User: What is the target, and where does the binder sit?

Expert: It is maleylpyruvate isomerase from Actinomycetes, possibly just one domain of it. The site is a helical surface of aromatic and aliphatic side chains, with several arginines.

User: Here is the target sequence: MSQPTRAALEWVRDDYEDLVRDADPRHLEAPSHGTRWTNRELLFHMWFGQRIARVMVPVMGGFSRLPAAVSHRYATALTWATAPYEWVNYAGSVAGARFAGLERARRWMARDTDWLLRWGEGASDADLGRGMSVPAGWDPYFQPWMSRAELLTWAPEHYRHHRRQLTLDRP

And the starting design, a 67-residue minibinder: DDFNNLSSITDKKLTFREFIIVLYLDAKLIVGAKLTDEQKAFVESPLFKKHVKKVRKVVLKLFFSDD

A model of the two together, with the target as the first chain:
């Protein structure tokens, strides 16, 4: 994987450790900026983007072995399901923050980001070039077709996007 | 729009689309969102309660495993 992508993933791992460790409990239940989540729920969601990236690496490997029409059909069906997806995305982070908690999310972030770093380091250019059609409307940083290389770039971009929405420093 | 059509869901294995419907309804329940009368009747049924347990297991295993 590219050196900028490696550096961004390493930064995410270290930054999240600091954010969760240093979060003032008084501000965790405050609303984030521009989302339906509290800061606690948004911090959980920020980890979940890395887990999605990790899960998608083998999924993209599998779909890349099939005719392109197969993943295109699934991406089209998922695009039709955008409204249901928005509810699932919202509720998933609410439930995850409530029942799994941020200490678990902190450990999962370290593990999932380290997995992405190791996999990306060992991946050939051919492995990184494998991809599939995705539901582009589900995320502002998705494209209609994404490679694994673009997925690895997406993960820290998703993280930074949501990091700007945290209100943890506000009184 | 087809995500409001609950009549195809039986005690048999869920299709992909039916899986999304069950997951979507569970999401609305978790956050207390408004349901239609048909959706409300379905989520109270033993059929939904059986399916939602299986759907939750799949999601937890795939995305929330400790290893």
């Amino acid at each position: 994987m590219s050196q900028p992508t490696r550096a961004a993933l390493e930064w995410v791992r270290d930054d999240y450790e600091d954010l969760v460790r240093d979060a003032d409990p008084r501000h965790l239940e405050a609303p984030s900026h521009g989302t339906r989540w509290t800061n606690r729920e948004l911090l959980f969601h920020m980890w979940f983007g890395q887990r999605i990236a990790r899960v998608m690496v083998p999924v993209m490997g599998g779909f890349s072995r099939l005719p392109a029409a197969v993943s295109h059909r699934y991406a089209t069906a998922l695009t039709w399901a955008t409204a249901p997806y928005e509810w699932v995305n919202y509720a998933g982070s609410v439930a995850g923050a409530r029942f799994a908690g941020l200490e678990r999310a902190r450990r999962w972030m370290a593990r999932d980001t380290d997995w992405l770093l190791r996999w990306g380091e060992g991946a050939s250019d051919a492995d990184l070039g494998r991809g599939m059609s995705v539901p582009a409307g589900w995320d502002p940083y998705f494209q209609p077709w994404m490679s694994r290389a673009e997925l690895l770039t997406w993960a820290p971009e998703h993280y930074r996007h949501h990091r700007r929405q945290l209100t943890l420093d506000r009184p | 729009d087809d995500f409001n059509n609950l009549s195809s869901i039986t005690d048999k294995k869920l299709t992909f689309r039916e899986f999304i419907i069950v997951l979507y309804l569970d999401a609305k329940l978790i956050v207390g969102a408004k349901l239609t009368d048909e959706q409300k009747a379905f989520v109270e049924s033993p059929l939904f309660k059986k399916h939602v347990k299986k759907v939750r297991k799949v999601v937890l295993k795939l995305f929330f495993s400790d290893d």

How should I read the outcomes?

Expert: Every structure and binding change here is a computational prediction, with nothing measured. Each round makes replacements in the binder and is compared with the current lead, initially the starting design.

User: Round 1 makes three replacements: F to D at position 3, I to L at position 30 and D to R at position 66. What happens?

Expert: Binder F3 rests on target W80, A81 and P84, I30 meets A91 and A95, and D66 hydrogen-bonds to W108 and, through backbone, R111. The set is computed to be unfavorable. D3 loses its hold, while L30 and R66 only graze the target. Lost hydrophobic packing may contribute, but the effects cannot be separated.

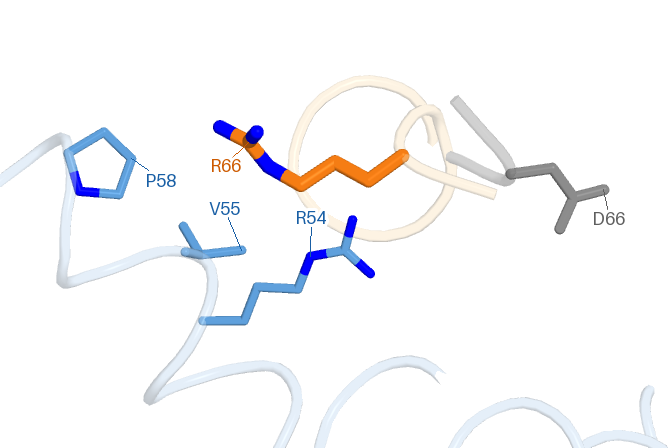
D to R at position 66 near target R54, V55 and P58, with the old binder laid onto the new pose; old side chains are gray, new ones orange and target residues blue. Throughout, dashed lines are the polar contacts of just the one model drawn; a bond that most other predictions lack is treated as absent in the text.

User: Round 2 tries I to L at position 20, Y to F at position 24 and F to Q at position 63.

Expert: Binder I20 brushes target A81 and P84, and Y24 lies against P84 and W87. F63 contacts F48, I52 and V55, with a backbone hydrogen bond to R51. Together they are computed to be strongly unfavorable, and the binder cannot be placed reliably. Putting polar glutamine into a hydrophobic patch is a plausible cause, though it is not isolated.

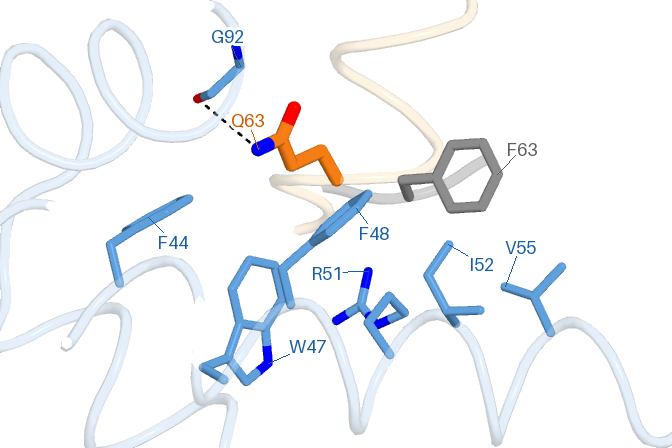
F to Q at position 63, with target F48, R51, I52 and V55.

User: What about L to F at position 60 in round 3?

Expert: Binder L60, in the third helix, has no lasting target contact. The replacement is computed to be neutral. F60 finds no partner either, and the lead stays.

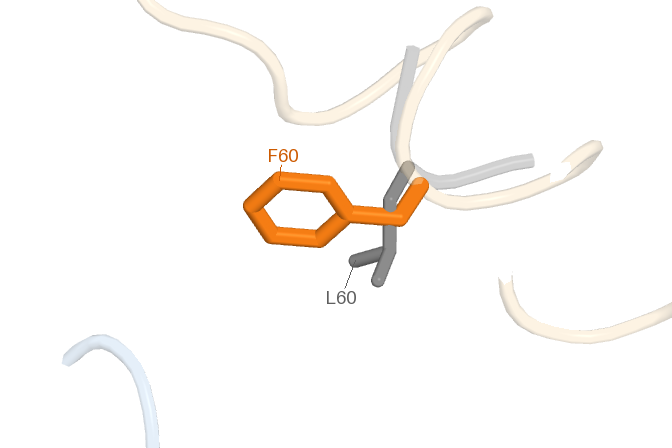
L to F at position 60, with no target residue close enough to draw.

User: Round 4 pairs A to S at position 27 with K to R at position 28.

Expert: Both sit in the binder's first helix, A27 against target W87 and V88, and K28 along W87. This pair is computed to be unfavorable. R28 keeps W87, but S27 retains only V88, and binder F3 and I30 also lose some packing. A hydroxyl may suit this nonpolar spot poorly, though arginine could share the blame.

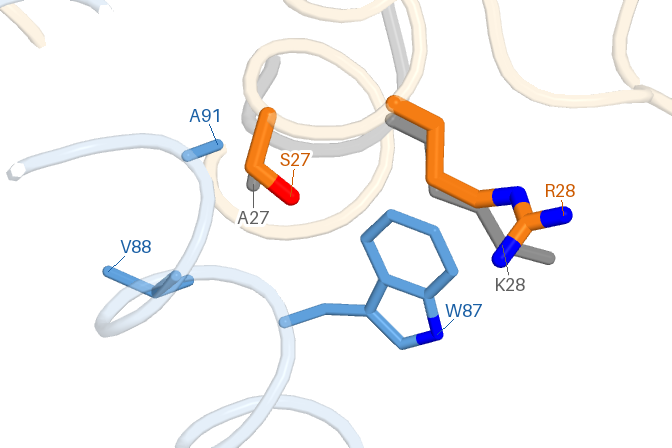
A to S at position 27 and K to R at position 28, with target W87, V88 and A91.

User: And A to Y at position 27, alone, in round 5?

Expert: Replacing that alanine against target W87 and V88 is computed to be highly unfavorable. No trustworthy arrangement emerges. The helix probably lies too close to the target to admit a ring here.

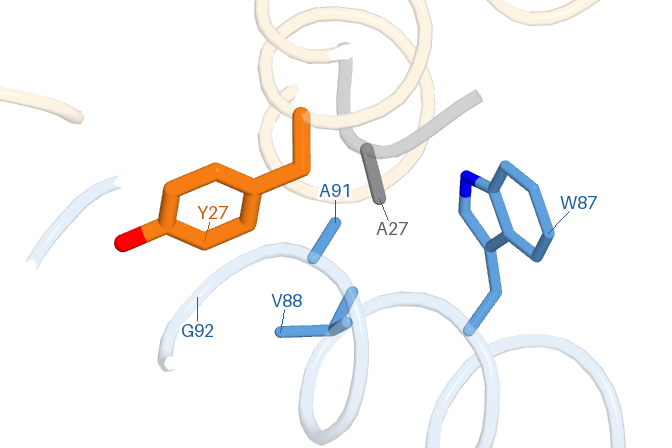
A to Y at position 27, with target W87, V88, A91 and G92.

User: Round 6 is L to I at position 62.

Expert: Binder L62 touches target V55 from the third helix. The change is computed to be favorable and gives a new lead. I62 keeps V55 and adds a backbone hydrogen bond to target R51. Branching nearer the backbone may subtly reposition the end of the helix.

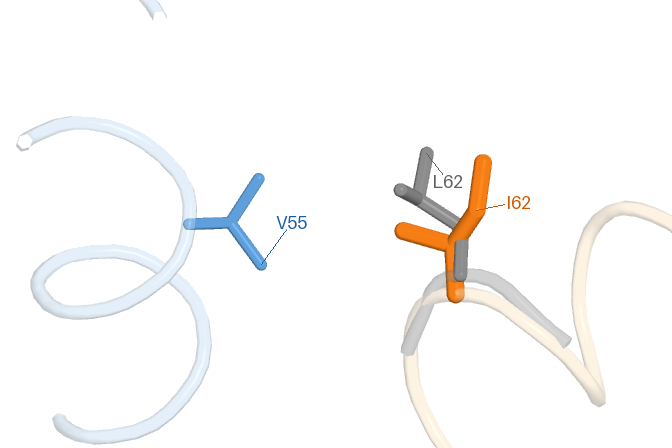
L to I at position 62, beside target V55.

User: How do K to M at position 28 and V to Y at position 31 fare in round 7?

Expert: Binder K28 flanks target W87, while V31 nestles among W87, Y90, A91 and V94. The combination is computed to be very unfavorable, leaving the binder's placement uncertain. Tyrosine may overfill valine's niche, and methionine removes a charge; either could matter.

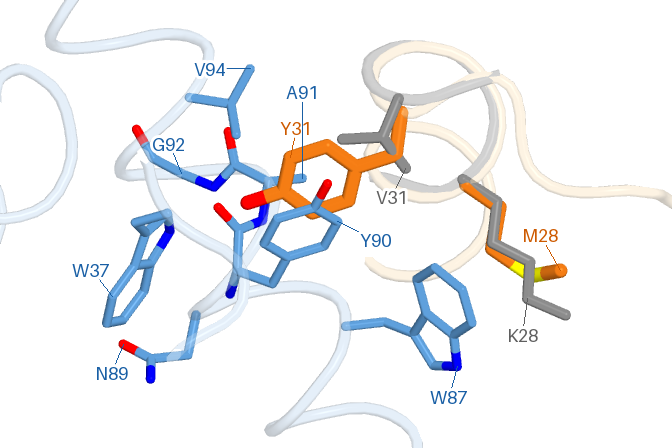
V to Y at position 31 and K to M at position 28 near target W87, Y90, A91 and V94, with the variant laid onto the earlier design's pose.

User: Round 8 has K to G at position 28 and I to V at position 30.

Expert: Binder K28 covers target W87, and I30 reaches A91 and A95. Shortening both is computed to be unfavorable by a wide margin. G28 and V30 only skim those partners, and new contacts around target W80 do not compensate. Thinner packing is a likely reason, and glycine may also loosen the helix.

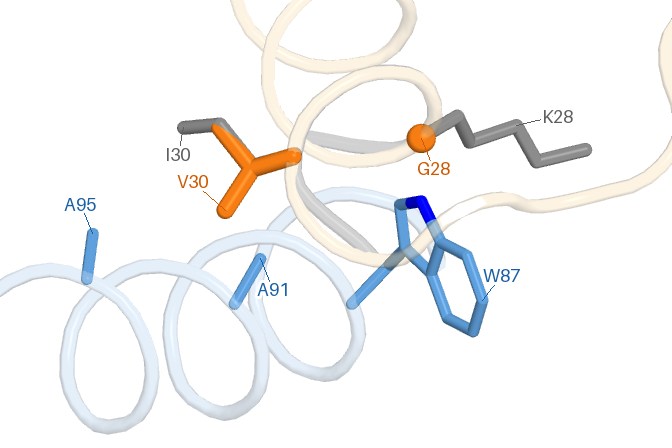
I to V at position 30 and K to G at position 28, with target W87, A91 and A95.

User: What does D to L at position 1 do in round 9?

Expert: Binder D1 just brushes target W80. The effect is computed to be negligible, so the lead stands. L1 makes no consistent contact, suggesting that this terminus contributes little.

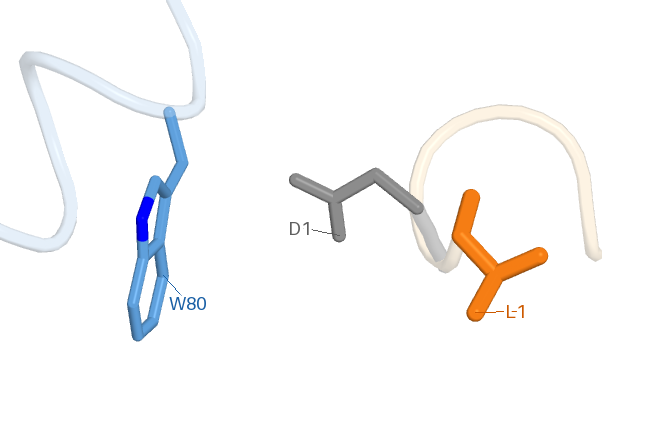
D to L at position 1, near target W80.

User: Round 10 brings S to R at position 65.

Expert: Binder S65, in the tail, has a backbone hydrogen bond to target R111. Arginine is computed to be favorable and is carried forward. R65 makes a backbone bond to target R51 instead, while binder I62 loses its R51 bond and V55 packing. Further off, binder D2 and R17 gain target W80, and F16 gains A77. The benefit may come from a general resettling, since no specific arginine side-chain interaction appears.

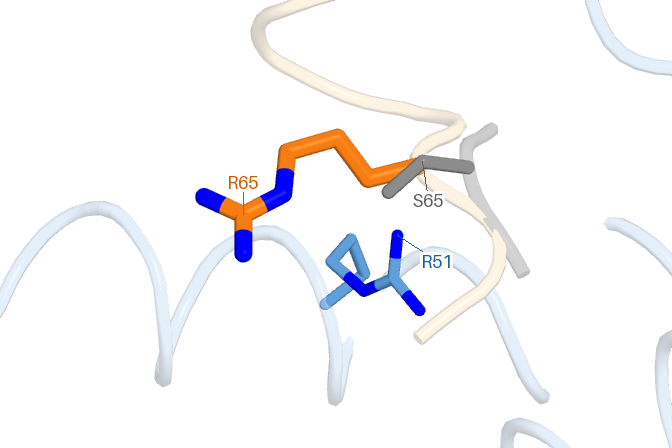
S to R at position 65, beside target R51.

User: And K to E at position 54 in round 11?

Expert: Binder K54 makes no regular contact with the target. Reversing its charge is computed to make little difference, and the lead is unchanged. E54 stays clear of the interface too.

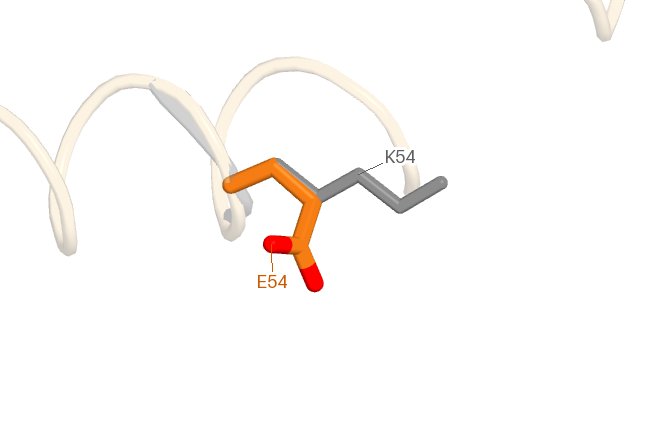
K to E at position 54, with no target residue in drawing range.

User: Round 12 combines L to V at position 29 and K to D at position 61.

Expert: Neither binder residue holds on to the target. The pair is computed to be favorable, and both enter the current lead. V29 and D61 also lack stable target contacts, so the contacts do not explain the gain.

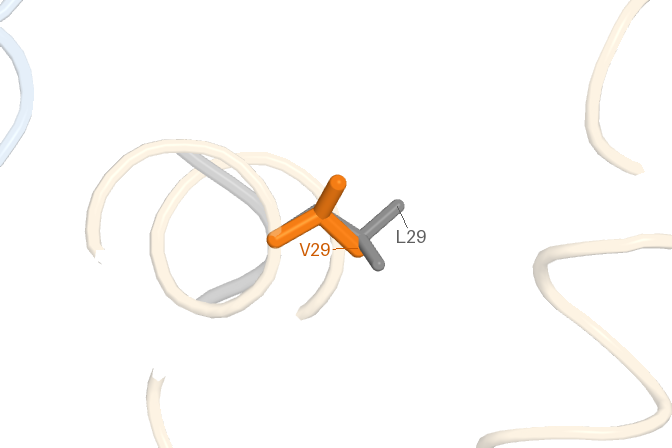
L to V at position 29, with no target residue near enough to show.

User: Round 13 tries R to S at position 65.

Expert: Binder R65 has its backbone bond to target R51. Returning to serine is computed to be unfavorable. S65 only grazes R51 and W108. In agreement with round 10, arginine seems to support a better tail arrangement.

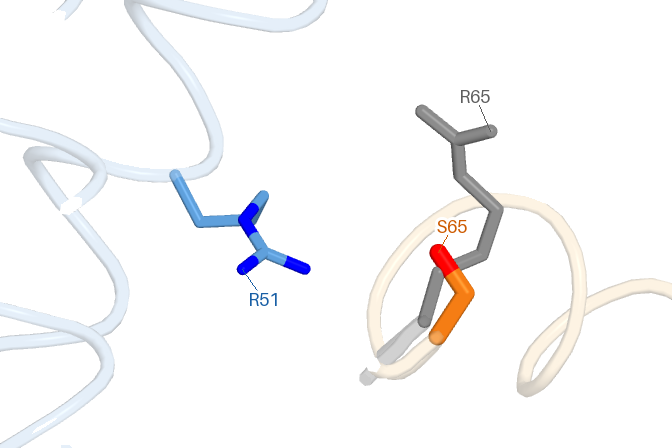
R to S at position 65, next to target R51.

User: Round 14 makes S to G at position 8, L to A at position 23 and E to D at position 44.

Expert: Of these binder residues, only L23 engages the target, at V88. The trio is computed to be favorable and becomes the current lead. A23 merely brushes V88, G8 and D44 stay off the interface, and binder I20 gains packing against target A81. Less bulk might let the first helix settle, but no single replacement can take the credit.

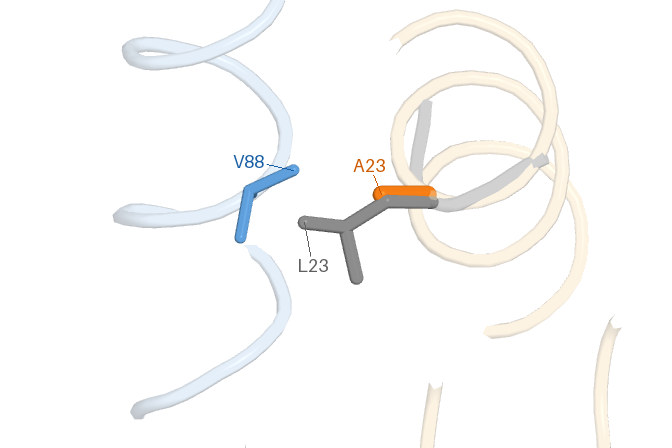
L to A at position 23, beside target V88.

User: What about K to D at position 28 in round 15?

Expert: Binder K28 still runs along target W87. Aspartate is computed to be severely unfavorable, with no dependable bound structure. A long, positively charged side chain can lie favorably across a tryptophan ring, whereas a short acid cannot. That may explain it, and would fit arginine keeping the contact in round 4, although that variant also lost ground.

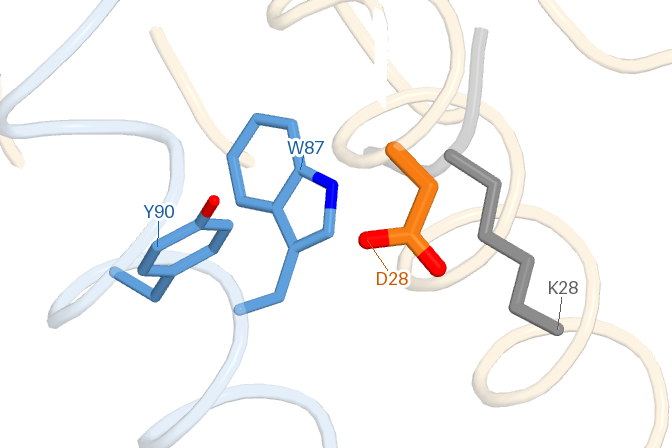
K to D at position 28, with target W87 and Y90.

User: Round 16 joins Y to H at position 24 with I to V at position 62.

Expert: Binder Y24 contacts target P84 and W87, while I62 by now only grazes V55. The result is computed to be roughly neutral, so neither is kept. H24 and V62 preserve those contacts. Histidine's flat ring can apparently stand in for tyrosine's.

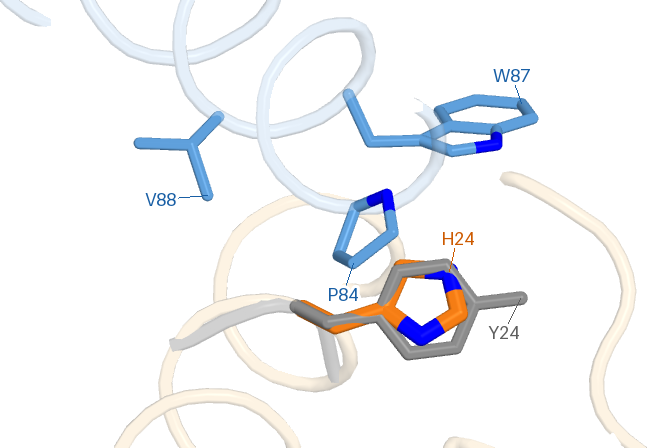
Y to H at position 24, with target P84, W87 and V88.

User: Round 17 is D to Q at position 67.

Expert: Binder D67 lightly touches target R51, R54 and R111. Predicted binding is about the same, and the lead stays. Q67 hydrogen-bonds to R51 and rests against R51 and W108. However, binder R65 and D66 lose their hydrogen bonds and F63 loses target I52, so gains and losses probably cancel.

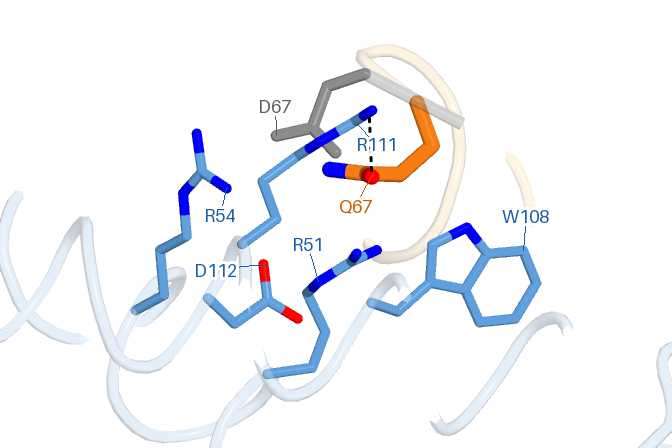
D to Q at position 67, with target R51, R54, W108 and R111.

User: How does Y to I at position 24 fare in round 18?

Expert: The binder's tyrosine lies against target P84 and W87. Isoleucine is computed to be strongly unfavorable, and no convincing complex results. Given histidine's showing, a flat ring seems to matter more than hydrophobicity. Phenylalanine's round included other replacements, so it cannot settle the point.

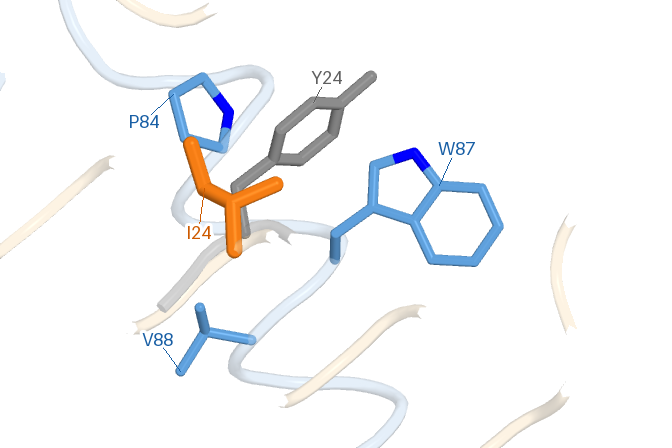
Y to I at position 24, with target P84, W87 and V88.

User: Round 19 has F to L at position 3, I to T at position 20 and A to L at position 27.

Expert: Binder F3 contacts target W80, A81 and P84, I20 meets A81 and P84, and A27 faces W87 and V88. These are computed to be highly unfavorable together, with the binding geometry unresolved. Crowding at position 27 would echo round 5, but the other two could also weaken packing.

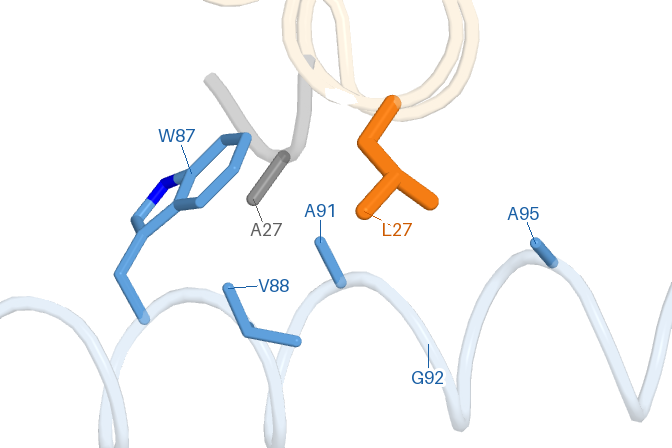
A to L at position 27, with target W87, V88, A91, G92 and A95.

User: Which design is best overall?

Expert: The lead from round 14, which carries the replacements from rounds 6, 10, 12 and 14. It is predicted to bind far better than the start, with a confidently modelled interface.

Its sequence is: DDFNNLSGITDKKLTFREFIIVAYLDAKVIVGAKLTDEQKAFVDSPLFKKHVKKVRKVVLDIFFRDD

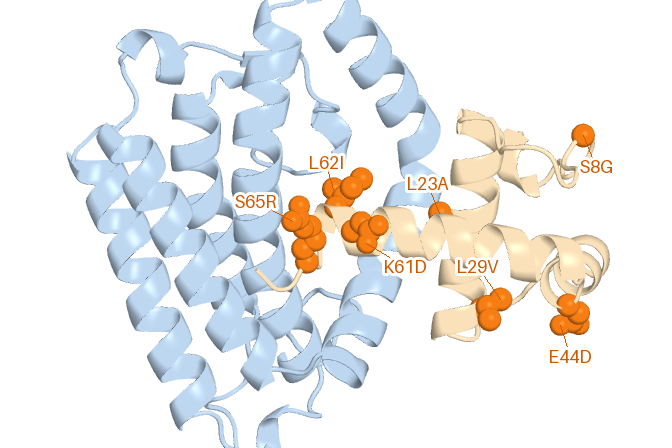
The final complex, with the target pale blue, the binder pale orange and side chains that differ from the start as orange spheres.

User: What does this target want from a binder?

Expert: The predictions favor close packing around target W87: a flat ring at binder position 24, small alanine at 27, lysine at 28 and compact hydrophobic residues at 30 and 31. Binder F3, F16, R17 and I20 extend the interface over target A77 to P84.

On a second patch, binder F63 and F64 cover target F44, W47, F48, I52 and V55, while R65 bonds through backbone to target R51 and D66 hydrogen-bonds to W108. Isoleucine at 62 was favored over leucine, and arginine at 65 over serine.

The predictions argue most clearly against isoleucine at 24, tyrosine at 27, and aspartate at 28. Bulk at 31 and polar residues at 3 or 63 also look risky, though they appear only alongside other replacements.